# Side-chain swaps in an antibody Fv against a *Hexamita inflata* phospholipid scramblase

The starting design was an antibody Fv modeled against a phospholipid scramblase from *Hexamita inflata*, possibly a single domain of it. All structures and binding changes described here were computed, not measured.

Target: MMVQKFYMQEKVFGFQNEFFIKNELGQDCFVVFSKLFSLAQKHSLLNCQRQELLSVENKLFSWLPTFYVKQNEQLLLTIKQECTCMSQELTITGTKNWKVLGDYFAHDFQIFENGQVVARISKAWFSWGDSFLIEVYYAQPEYVIAVVMAIHRIIEQQRRNSSNSMM

Starting design: VH: QVQLVQSGAEVKKPGASVKLSCKASGYTFTNDYINWVRQAPGQGLEWIGRIDLSSGYTSYAQKFQGRATLTADESTSTAYMELSSLRSEDTAVYFCARDNFLSHFLVIAYWGQGTLVTVSS VL: DIQMTQSPSSLSASVGDRVTITCRASQSVVDFLNWYQQKPGKAPKLLIYAASKLQSGVPSRFSGSGSGTDFTLTISSLQPEDFATYYCQQNFLVPYTFGQGTKVEIK

Here is the predicted structure of the unmutated complex.
């Protein structure tokens, strides 16, 4: 079983439309392309040849953060934040049935398929700064990365909400 | 104070089935994974399978696929394991065990007291 | 299936001795390796998870190390209550599997 490792930037500048996901050797493996001014805030995941693999977009008018992962306009996954008191949890349904458990502000969580770990995400330092280290064990990397993209969006939402509450 | 209390010892003849229970207390019986592990006399531990109590999904070791059935009743906080077509080599202590979420790892951490199943002609 | 092989199968040691038990996986389990203690007639008790993390309430004389395929449980100063059988267990790939066990006897 080969473990694949990827590094994804924690910070995205406001008008930056794309950023890279790299392997341990610093080579580009994926590109995230953002439509920051769209209503659904669509983000595309591209391969190195800039072919779209997946897109991640917000569900409009949801009580808790919900994201749709699509390929060629076909819905593949729904990623939903659950309301729990003790831990942060996402439920992924569709072509995969996954749970995300852990602390995504700490960059420390795991993805499970029926209790079997398929990926681990941790905090790491890389050449460009603070990163998500994405270790993929039993999944297609693009699906794991789509989940991390959704989590990154949740983290940014929480930071904005906390800033507003302090006002 | 998580507790898993298992049903009492069983004596069965070859070919019969047995259904064991595992009642949880001291926490909410939701979003849990209940594992079943057995130990033949004088031997080591053998994982049978697991049920996800939130979804009902089950996973089984290949050796038990088709013979073991894991179920649960959320209203009574009770998990069940049924093992069919019993043979003498199925004589063992059967444990139920709950995963715990430790530093973001799912790890078998809380064990029931075990139920002895004896299969003899 | 991932086979877990423990060494030794048994050992005898005196109170105060340093005891080392090894566990080898047939393929990498990364750090998804746990250690359990089992006393006669009792259910197993979790000691170490994630190769090296000490479970709450477990004495600090117990430690774990390793990653990939080779793992070690160490008891730095053996106590009389440490008479038991010890099992490693991988939870990386279903079916989860245990080592065959290491019986520790106190002289």
């Amino acid at each position: 079983m080969m473990v694949q490792k990827f590094y994804m930037q924690e910070k995205v500048f406001g008008f930056q439309n794309e950023f890279f996901i790299k392997n341990e050797l610093g080579q580009d493996c994926f590109v995230v392309f953002s439509k920051l001014f769209s209503l659904a805030q669509k983000h595309s995941l591209l391969n190195c040849q800039r072919q779209e693999l997946l897109s991640v977009e917000n569900k409009l008018f949801s009580w808790l953060p919900t994201f749709y992962v699509k390929q060629n306009e076909q819905l593949l996954l729904t990623i939903k934040q659950e309301c729990t008191c003790m831990s942060q949890e996402l439920t992924i349904t569709g072509t995969k049935n996954w749970k995300v458990l852990g602390d995504y502000f700490a960059h420390d969580f795991q993805i499970f398929e029926n209790g079997q770990v398929v990926a681990r995400i941790s905090k790491a330092w890389f050449s460009w700064g603070d990163s998500f280290l994405i270790e993929v064990y039993y999944a297609q990397p693009e699906y794991v990365i789509a989940v991390v993209m959704a989590i990154h969006r949740i983290i940014e939402q929480q930071r904005r909400n906390s800033s507003n509450s302090m006002m | 104070q998580v507790q898993l209390v298992q049903s009492g010892a069983e004596v069965k003849k070859p070919g019969a089935s047995v259904k064991l229970s595992c009642k949880a207390s001291g926490y909410t019986f939701t979003n849990d994974y209940i594992n079943w592990v057995r130990q033949a006399p004088g031997q080591g531990l053998e994982w049978i399978g697991r049920i996800d109590l939130s979804s009902g999904y089950t996973s089984y070791a290949q050796k038990f696929q088709g013979r073991a059935t894991l179920t649960a009743d959320e209203s009574t906080s009770t998990a069940y394991m049924e093992l069919s077509s019993l043979r003498s080599e199925d004589t063992a202590v059967y444990f139920c065990a709950r995963d715990n979420f430790l530093s973001h790892f799912l790890v078998i951490a809380y064990w029931g007291q075990g139920t002895l199943v004896t299969v003899s002609s | 299936d991932i086979q877990m092989t423990q060494s030794p199968s048994s050992l005898s040691a005196s109170v105060g001795d340093r005891v080392t038990i090894t566990c080898r996986a047939s393929q990498s389990v990364v750090d998804f390796l746990n250690w359990y203690q089992q006393k006669p007639g009792k259910a197993p008790k979790l000691l170490i998870y994630a190769a090296s993390k000490l479970q709450s309430g477990v004495p600090s004389r117990f430690s774990g190390s390793g990653s990939g395929t080779d793992f070690t449980l160490t008891i730095s100063s053996l106590q009389p209550e440490d008479f038991a059988t010890y099992y490693c267990q991988q939870n990386f790939l279903v079916p989860y599997t245990f080592g065959q066990g290491t019986k520790v006897e106190i002289k």

Binder residues carry H: (heavy) or L: (light), target residues have no prefix, and numbering is sequential along each chain. CDR-H3 lay over Leu101, Asp108 and Phe112, while CDR-H1 and CDR-H2 met the Asn114–Gly115 loop. The light chain covered Val117, Arg120, Tyr137 and Tyr138.

## The Asn114 loop and the light-chain face

Round 1 combined H:Y57F, H:L106D and L:Y96Q. H:Tyr57 had touched Asn97 and Asn114, H:Leu106 had rested on Leu101 and Phe112, and L:Tyr96 had hydrogen-bonded to the Gly115 backbone. The predicted outcome for binding was a steep decline. No reliable placement emerged; a carboxylate probably suited the nonpolar Leu101–Phe112 patch poorly.

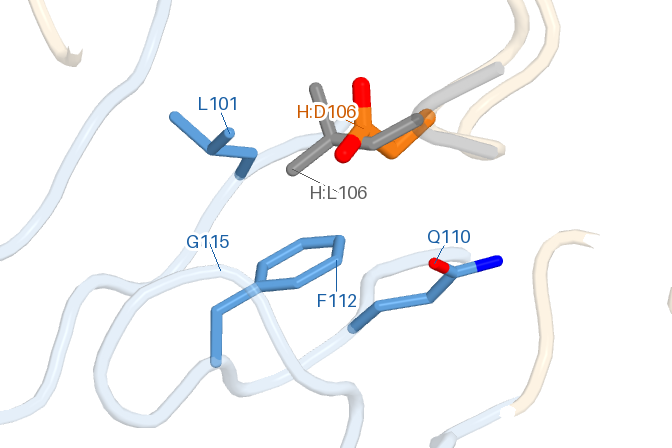
H:L106D near Leu101, Gln110, Phe112 and Gly115, with the old side chain gray, the new one orange and target residues blue. The close-ups each come from a single predicted structure, whose polar contacts are dashed; the text goes by what most predictions agree on, which may be fewer bonds.

Round 2 introduced H:Y33H, L:D31R and L:F92Y. The original residues had, respectively, covered Asn114 and Gly115, formed a salt bridge with Arg120, and contacted Val117, Tyr137 and Tyr138. When modeled, the complex was strongly destabilized. Its geometry was uncertain, but the new arginine could have repelled Arg120.

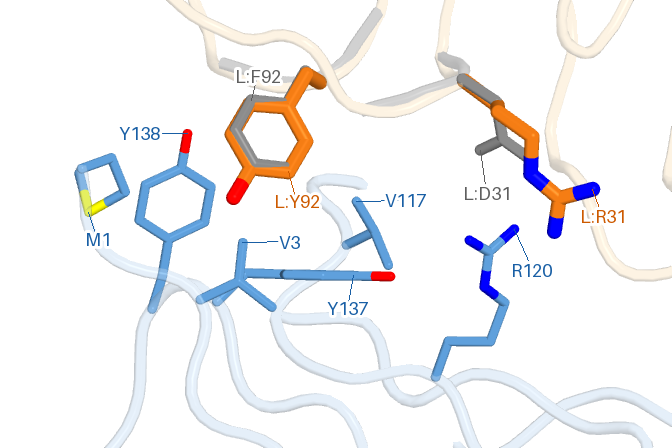
L:F92Y and L:D31R overlaid on the earlier pose, near Val117, Arg120, Tyr137 and Tyr138.

Round 3 paired H:Y57D, beside Asn97 and Asn114, with L:F32T and L:V94L. L:Phe32 had lain against Gln110, Val117, Arg120 and Tyr137, and L:Val94 against Gln116. Binding was expected to fall far below the running best. The variant could not be placed with confidence; threonine plausibly covered too little of the surface spanned by the ring.

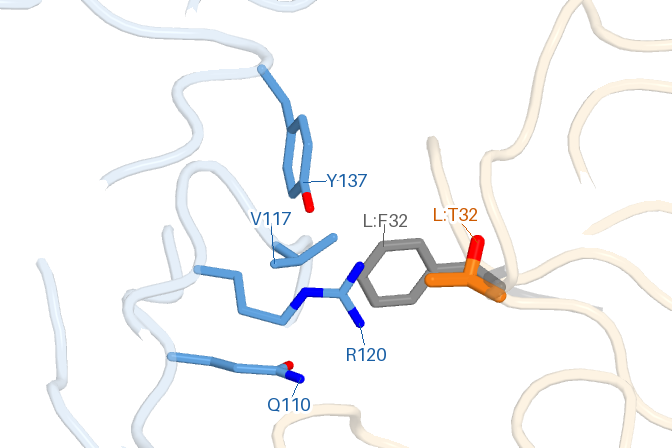
L:F32T overlaid on the earlier pose, near Gln110, Val117, Arg120 and Tyr137.

## CDR-H3 and its flanking loops

Round 4 placed tyrosines through H:H104Y, H:F105Y and L:F32Y. H:His104 had hydrogen-bonded to Asp108 and Gln110, H:Phe105 had grazed Gln110 and Arg120, and L:Phe32 had sat between Val117 and Arg120. Predicted binding declined sharply. With no dependable structure, crowding or unpaired hydroxyls remained only possible explanations.

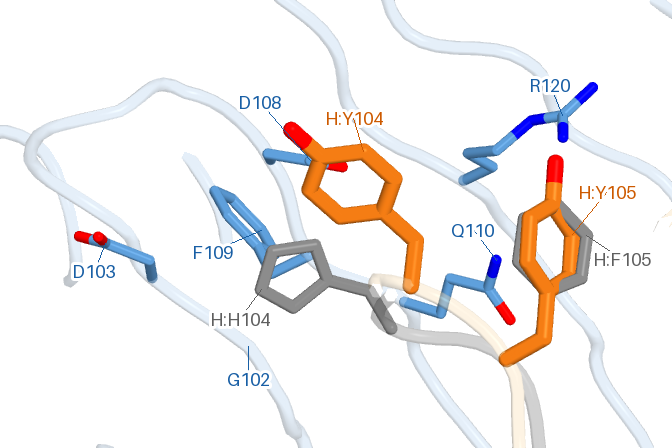
H:H104Y and H:F105Y overlaid on the earlier pose, near Asp108, Gln110 and Arg120.

Round 5 tested H:S59L, H:F105D and L:D31V. The serine had brushed Asn114, the phenylalanine had skimmed Gln110 and Arg120, and the aspartate had paired with Arg120. The modeled complex was greatly weakened. Its arrangement was unresolved, although valine could not have preserved the salt bridge.

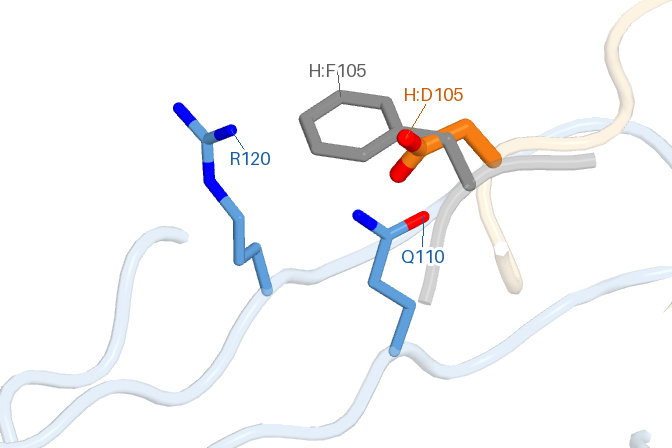
H:F105D overlaid on the earlier pose, near Gln110 and Arg120.

Round 6 made H:Y33R, H:L106P and L:F92G, replacing residues that had covered Asn114–Gly115, Leu101–Phe112 and Val117–Tyr137–Tyr138, respectively. Binding was expected to decrease substantially. No trustworthy binding mode appeared. Glycine removed a whole aromatic ring and proline may have distorted CDR-H3, but neither effect was isolated.

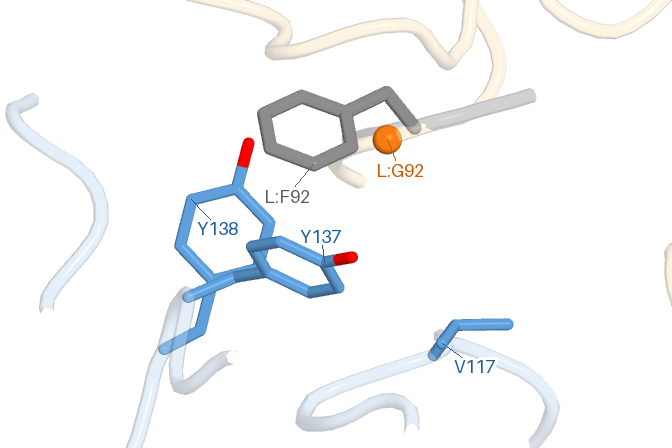
L:F92G near Val117, Tyr137 and Tyr138.

Round 7 joined H:Y33R, again at Asn114 and Gly115, with H:F101I and L:D31E. H:Phe101 had contacted Leu101 and Gly102, and L:Asp31 had engaged Arg120. The computed outcome was a large loss of binding. Contacts could not be assigned, so whether the longer glutamate could still pair with Arg120 was unknown.

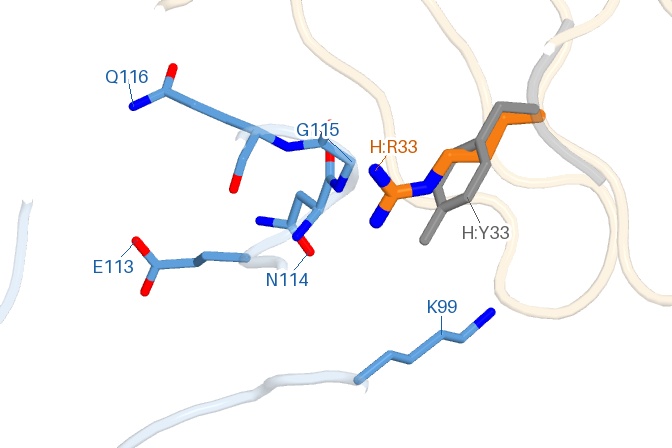
H:Y33R overlaid on the earlier pose, near Lys99, Asn114 and Gly115.

Round 8 comprised H:F101M, H:S103T and L:L93R. H:Phe101 had lain on Leu101 and Gly102, H:Ser103 had lacked a persistent contact, and L:Leu93 had leaned on Tyr138. The modeled complex was stabilized, and this variant became the running best.

Methionine retained Leu101, arginine retained Tyr138, and threonine stayed clear of the target. New packing joined H:Phe105 to Gln110, H:Leu106 to Gly115 and L:Val30 to Tyr137, while H:His104 lost its backbone hydrogen bond to Gln110. Flexible methionine may have let the loop settle, and arginine generally suits aromatic neighbors, but no single swap could be credited.

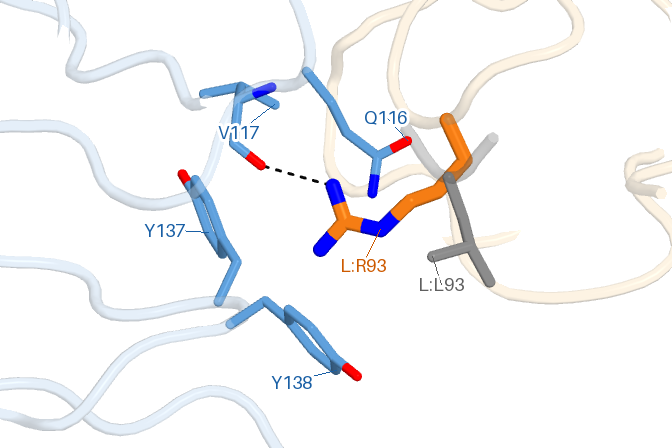
L:L93R near Gln116, Val117, Tyr137 and Tyr138.

## Around Phe112 and Arg120

Round 9 applied H:Y57W, H:L106I and L:F32D. The tyrosine had touched Asn114; the leucine Leu101, Phe112 and Gly115; and the phenylalanine Gln110, Val117, Arg120 and Tyr137. Binding was expected to drop well below the running best. The model offered no firm orientation. Any attraction between aspartate and Arg120 may have been outweighed by lost aromatic packing.

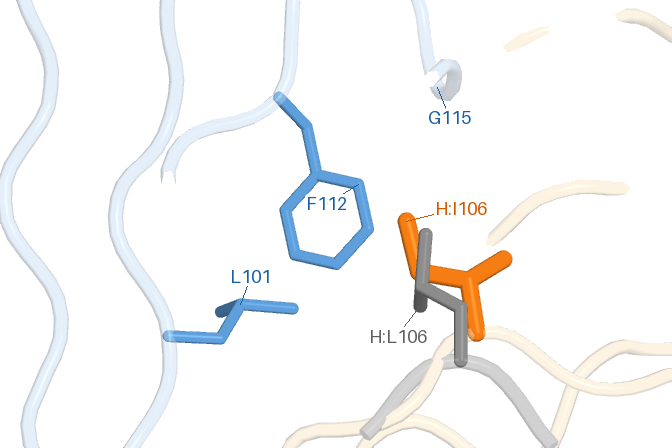
H:L106I near Leu101, Phe112 and Gly115.

Round 10 brought together H:S59N, H:L106A and L:D31E. H:Ser59 had by then lacked a stable contact, H:Leu106 had filled the Leu101–Phe112 patch, and L:Asp31 had paired with Arg120. The predicted result was a severe decline. The docking was indeterminate; alanine was probably too short to fill the patch.

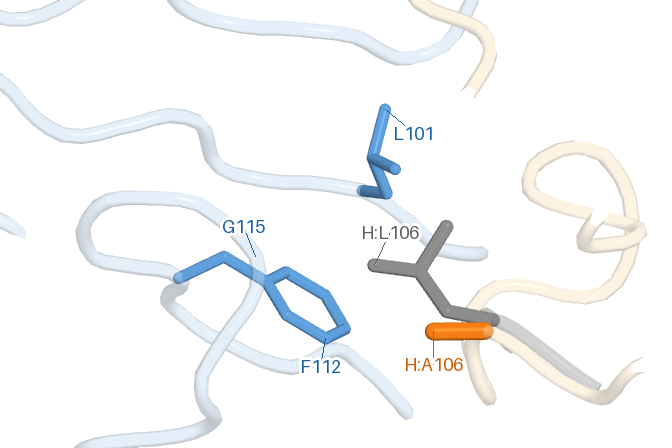
H:L106A near Leu101, Phe112 and Gly115.

Round 11 used H:F105I, H:L106R and L:F32E, at positions that had faced Gln110, the Leu101–Phe112 patch and the Val117–Arg120 surface, respectively. In the model, the complex was heavily destabilized. No clear interface remained to inspect, but replacing hydrophobic packing with charges likely carried a desolvation cost.

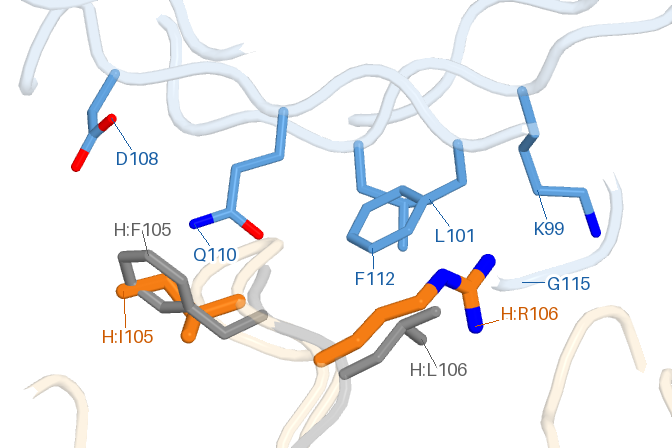
H:L106R and H:F105I overlaid on the earlier pose, near Leu101, Gln110 and Phe112.

Round 12 combined H:R50Y, H:F105I and L:D31N. H:Arg50 had hydrogen-bonded to the Asn114 backbone and touched Gly115, H:Phe105 had met Gln110, and L:Asp31 had bridged to Arg120. Expected binding fell steeply. The placement was again unreliable; losing the arginine's backbone bond and the aspartate's charge could both have contributed.

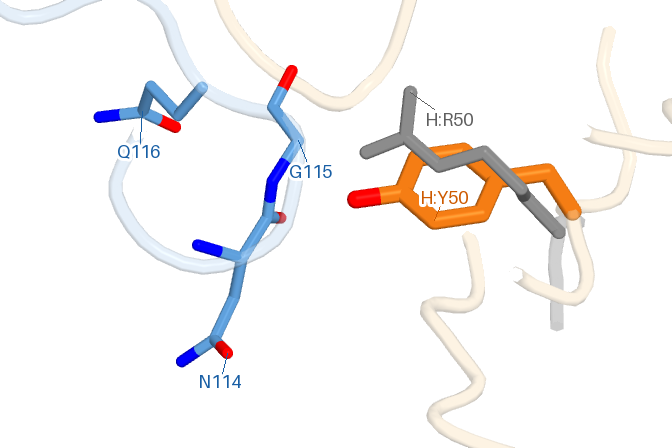
H:R50Y near Asn114, Gly115 and Gln116.

## CDR-L3 and the heavy-chain rim

Round 13 introduced H:F105Y, L:R93I and L:V94L. The phenylalanine had contacted Gln110, the arginine Tyr138, and the valine's backbone Gln116. The predicted outcome for binding was a decline.

Isoleucine touched Gln116 and Tyr138, and leucine reached Gly115 while keeping the backbone bond, but tyrosine only grazed Gln110. Hydrogen bonds from H:Asn31 to Glu89 and L:Tyr96 to Gly115 disappeared, as did H:Leu106 packing on Gly115. Added bulk there may have displaced neighboring contacts.

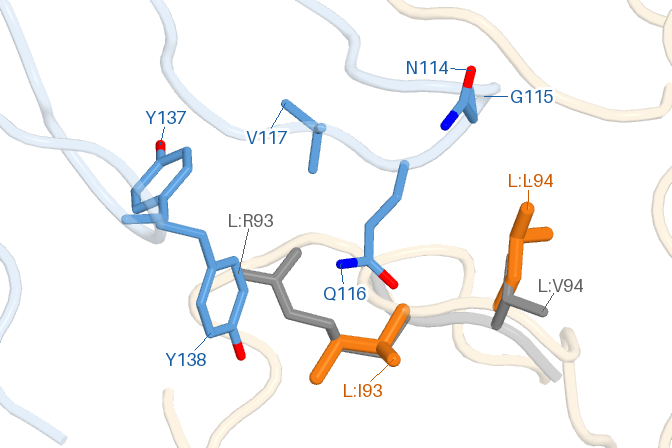
L:R93I and L:V94L near Gly115, Gln116, Val117 and Tyr138.

Round 14 tested H:S54N, H:Y57I and H:L106P. The serine had brushed Lys99, the tyrosine had touched Asn114, and the leucine had spanned Leu101, Phe112 and Gly115. The modeled complex was greatly destabilized. Asparagine made no lasting contact and isoleucine kept Asn114, while proline reached only Phe112, suggesting that the patch was underfilled.

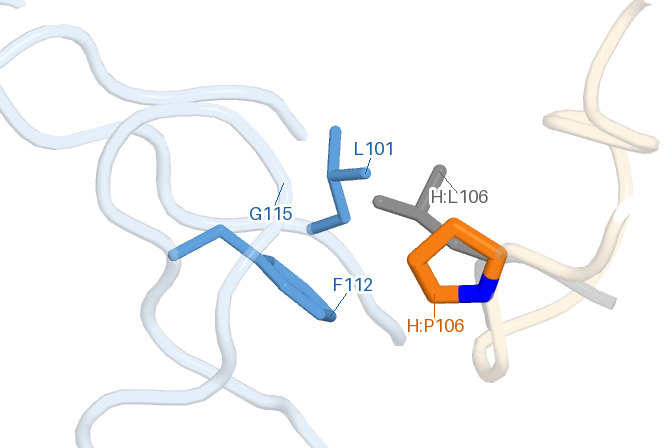
H:L106P near Leu101, Phe112 and Gly115.

Round 15 made H:F29L, H:S54N and H:L102Y. H:Ser54 had skimmed Lys99, and neither H:Phe29 nor H:Leu102 had consistently touched the target. Binding was expected to increase, and the variant became the running best.

The tyrosine packed against Met86, the new leucine grazed it, and asparagine remained unengaged. H:Thr30 replaced H:Asn31 in hydrogen-bonding to Glu89. The ring plausibly extended the interface onto methionine, a favorable partner for aromatics, although its contribution was not isolated.

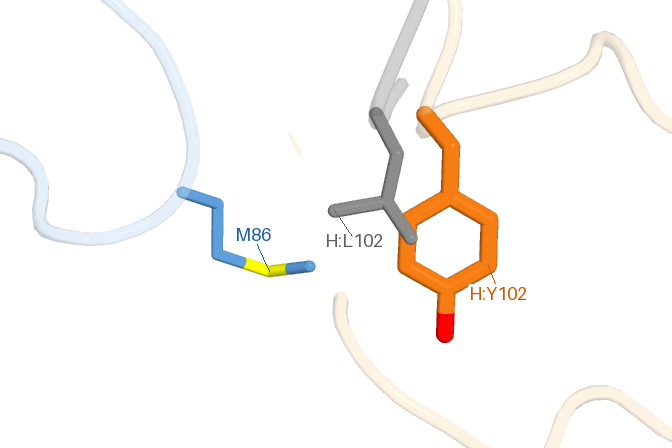
H:L102Y near Met86.

Round 16 comprised H:D32Y, H:Y57E and H:N100D. H:Tyr57 had rested on Asn114, whereas H:Asp32 and H:Asn100 had lacked regular target contacts. Predicted binding improved, and the swaps were retained.

None of the new side chains steadily engaged the target. H:Thr30 lost its bond to Glu89, H:Asn31 its packing on Lys99, and H:Tyr33 its bond to the Gly115 backbone. The contacts therefore did not explain the gain.

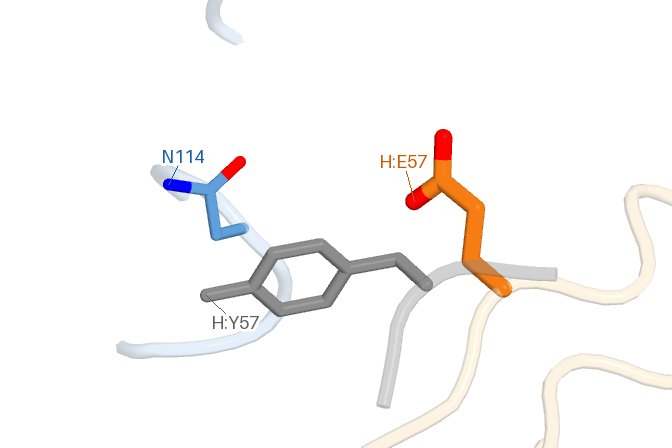
H:Y57E near Asn114.

## The assembled interface

The best design overall carried the swaps from rounds 8, 15 and 16. It was predicted to bind far better than the start, with a confidently modeled interface.

Final design: VH: QVQLVQSGAEVKKPGASVKLSCKASGYTLTNYYINWVRQAPGQGLEWIGRIDLNSGETSYAQKFQGRATLTADESTSTAYMELSSLRSEDTAVYFCARDDMYTHFLVIAYWGQGTLVTVSS VL: DIQMTQSPSSLSASVGDRVTITCRASQSVVDFLNWYQQKPGKAPKLLIYAASKLQSGVPSRFSGSGSGTDFTLTISSLQPEDFATYYCQQNFRVPYTFGQGTKVEIK

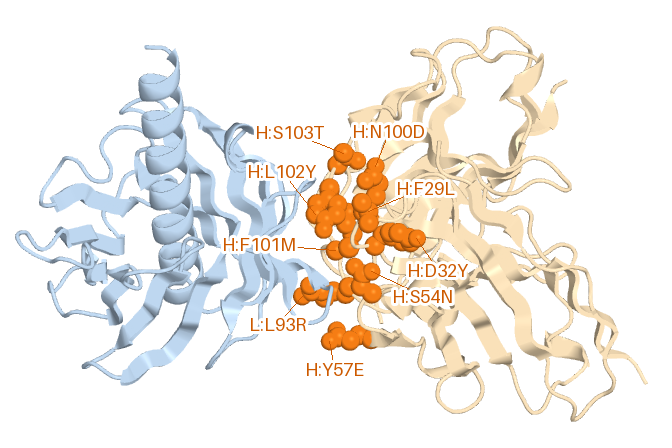
The final complex, with the target pale blue, the binder pale orange and side chains differing from the start as orange spheres.

In the heavy chain, the predictions favored hydrophobic coverage of Leu101 and Phe112 by H:Met101, H:Phe105 and H:Leu106, with H:Phe105 finally also reaching Gly102, Asp108, Phe109 and Gln110. H:Arg50 donated hydrogen bonds to the Asn114–Gly115 backbone, and H:Tyr102 now packed against and hydrogen-bonded to Ser87.

In the light chain, they favored a short acid, L:Asp31, opposite Arg120, and nonpolar cover of Val117, Tyr137 and Tyr138 by L:Val30, L:Phe32 and L:Phe92. L:Arg93 lay along Gln116 and Tyr138 and bonded to the Val117 backbone, while compact L:Val94 held Gln116.

Every variant that replaced H:Tyr33, H:Arg50, H:His104, H:Phe105, H:Leu106, L:Asp31, L:Phe32, L:Phe92, L:Val94 or L:Tyr96 was predicted to bind worse, though always with accompanying swaps. The predictions thus favored leaving these in place, particularly avoiding charges or shorter side chains at the hydrophobic contacts, and varying peripheral positions instead.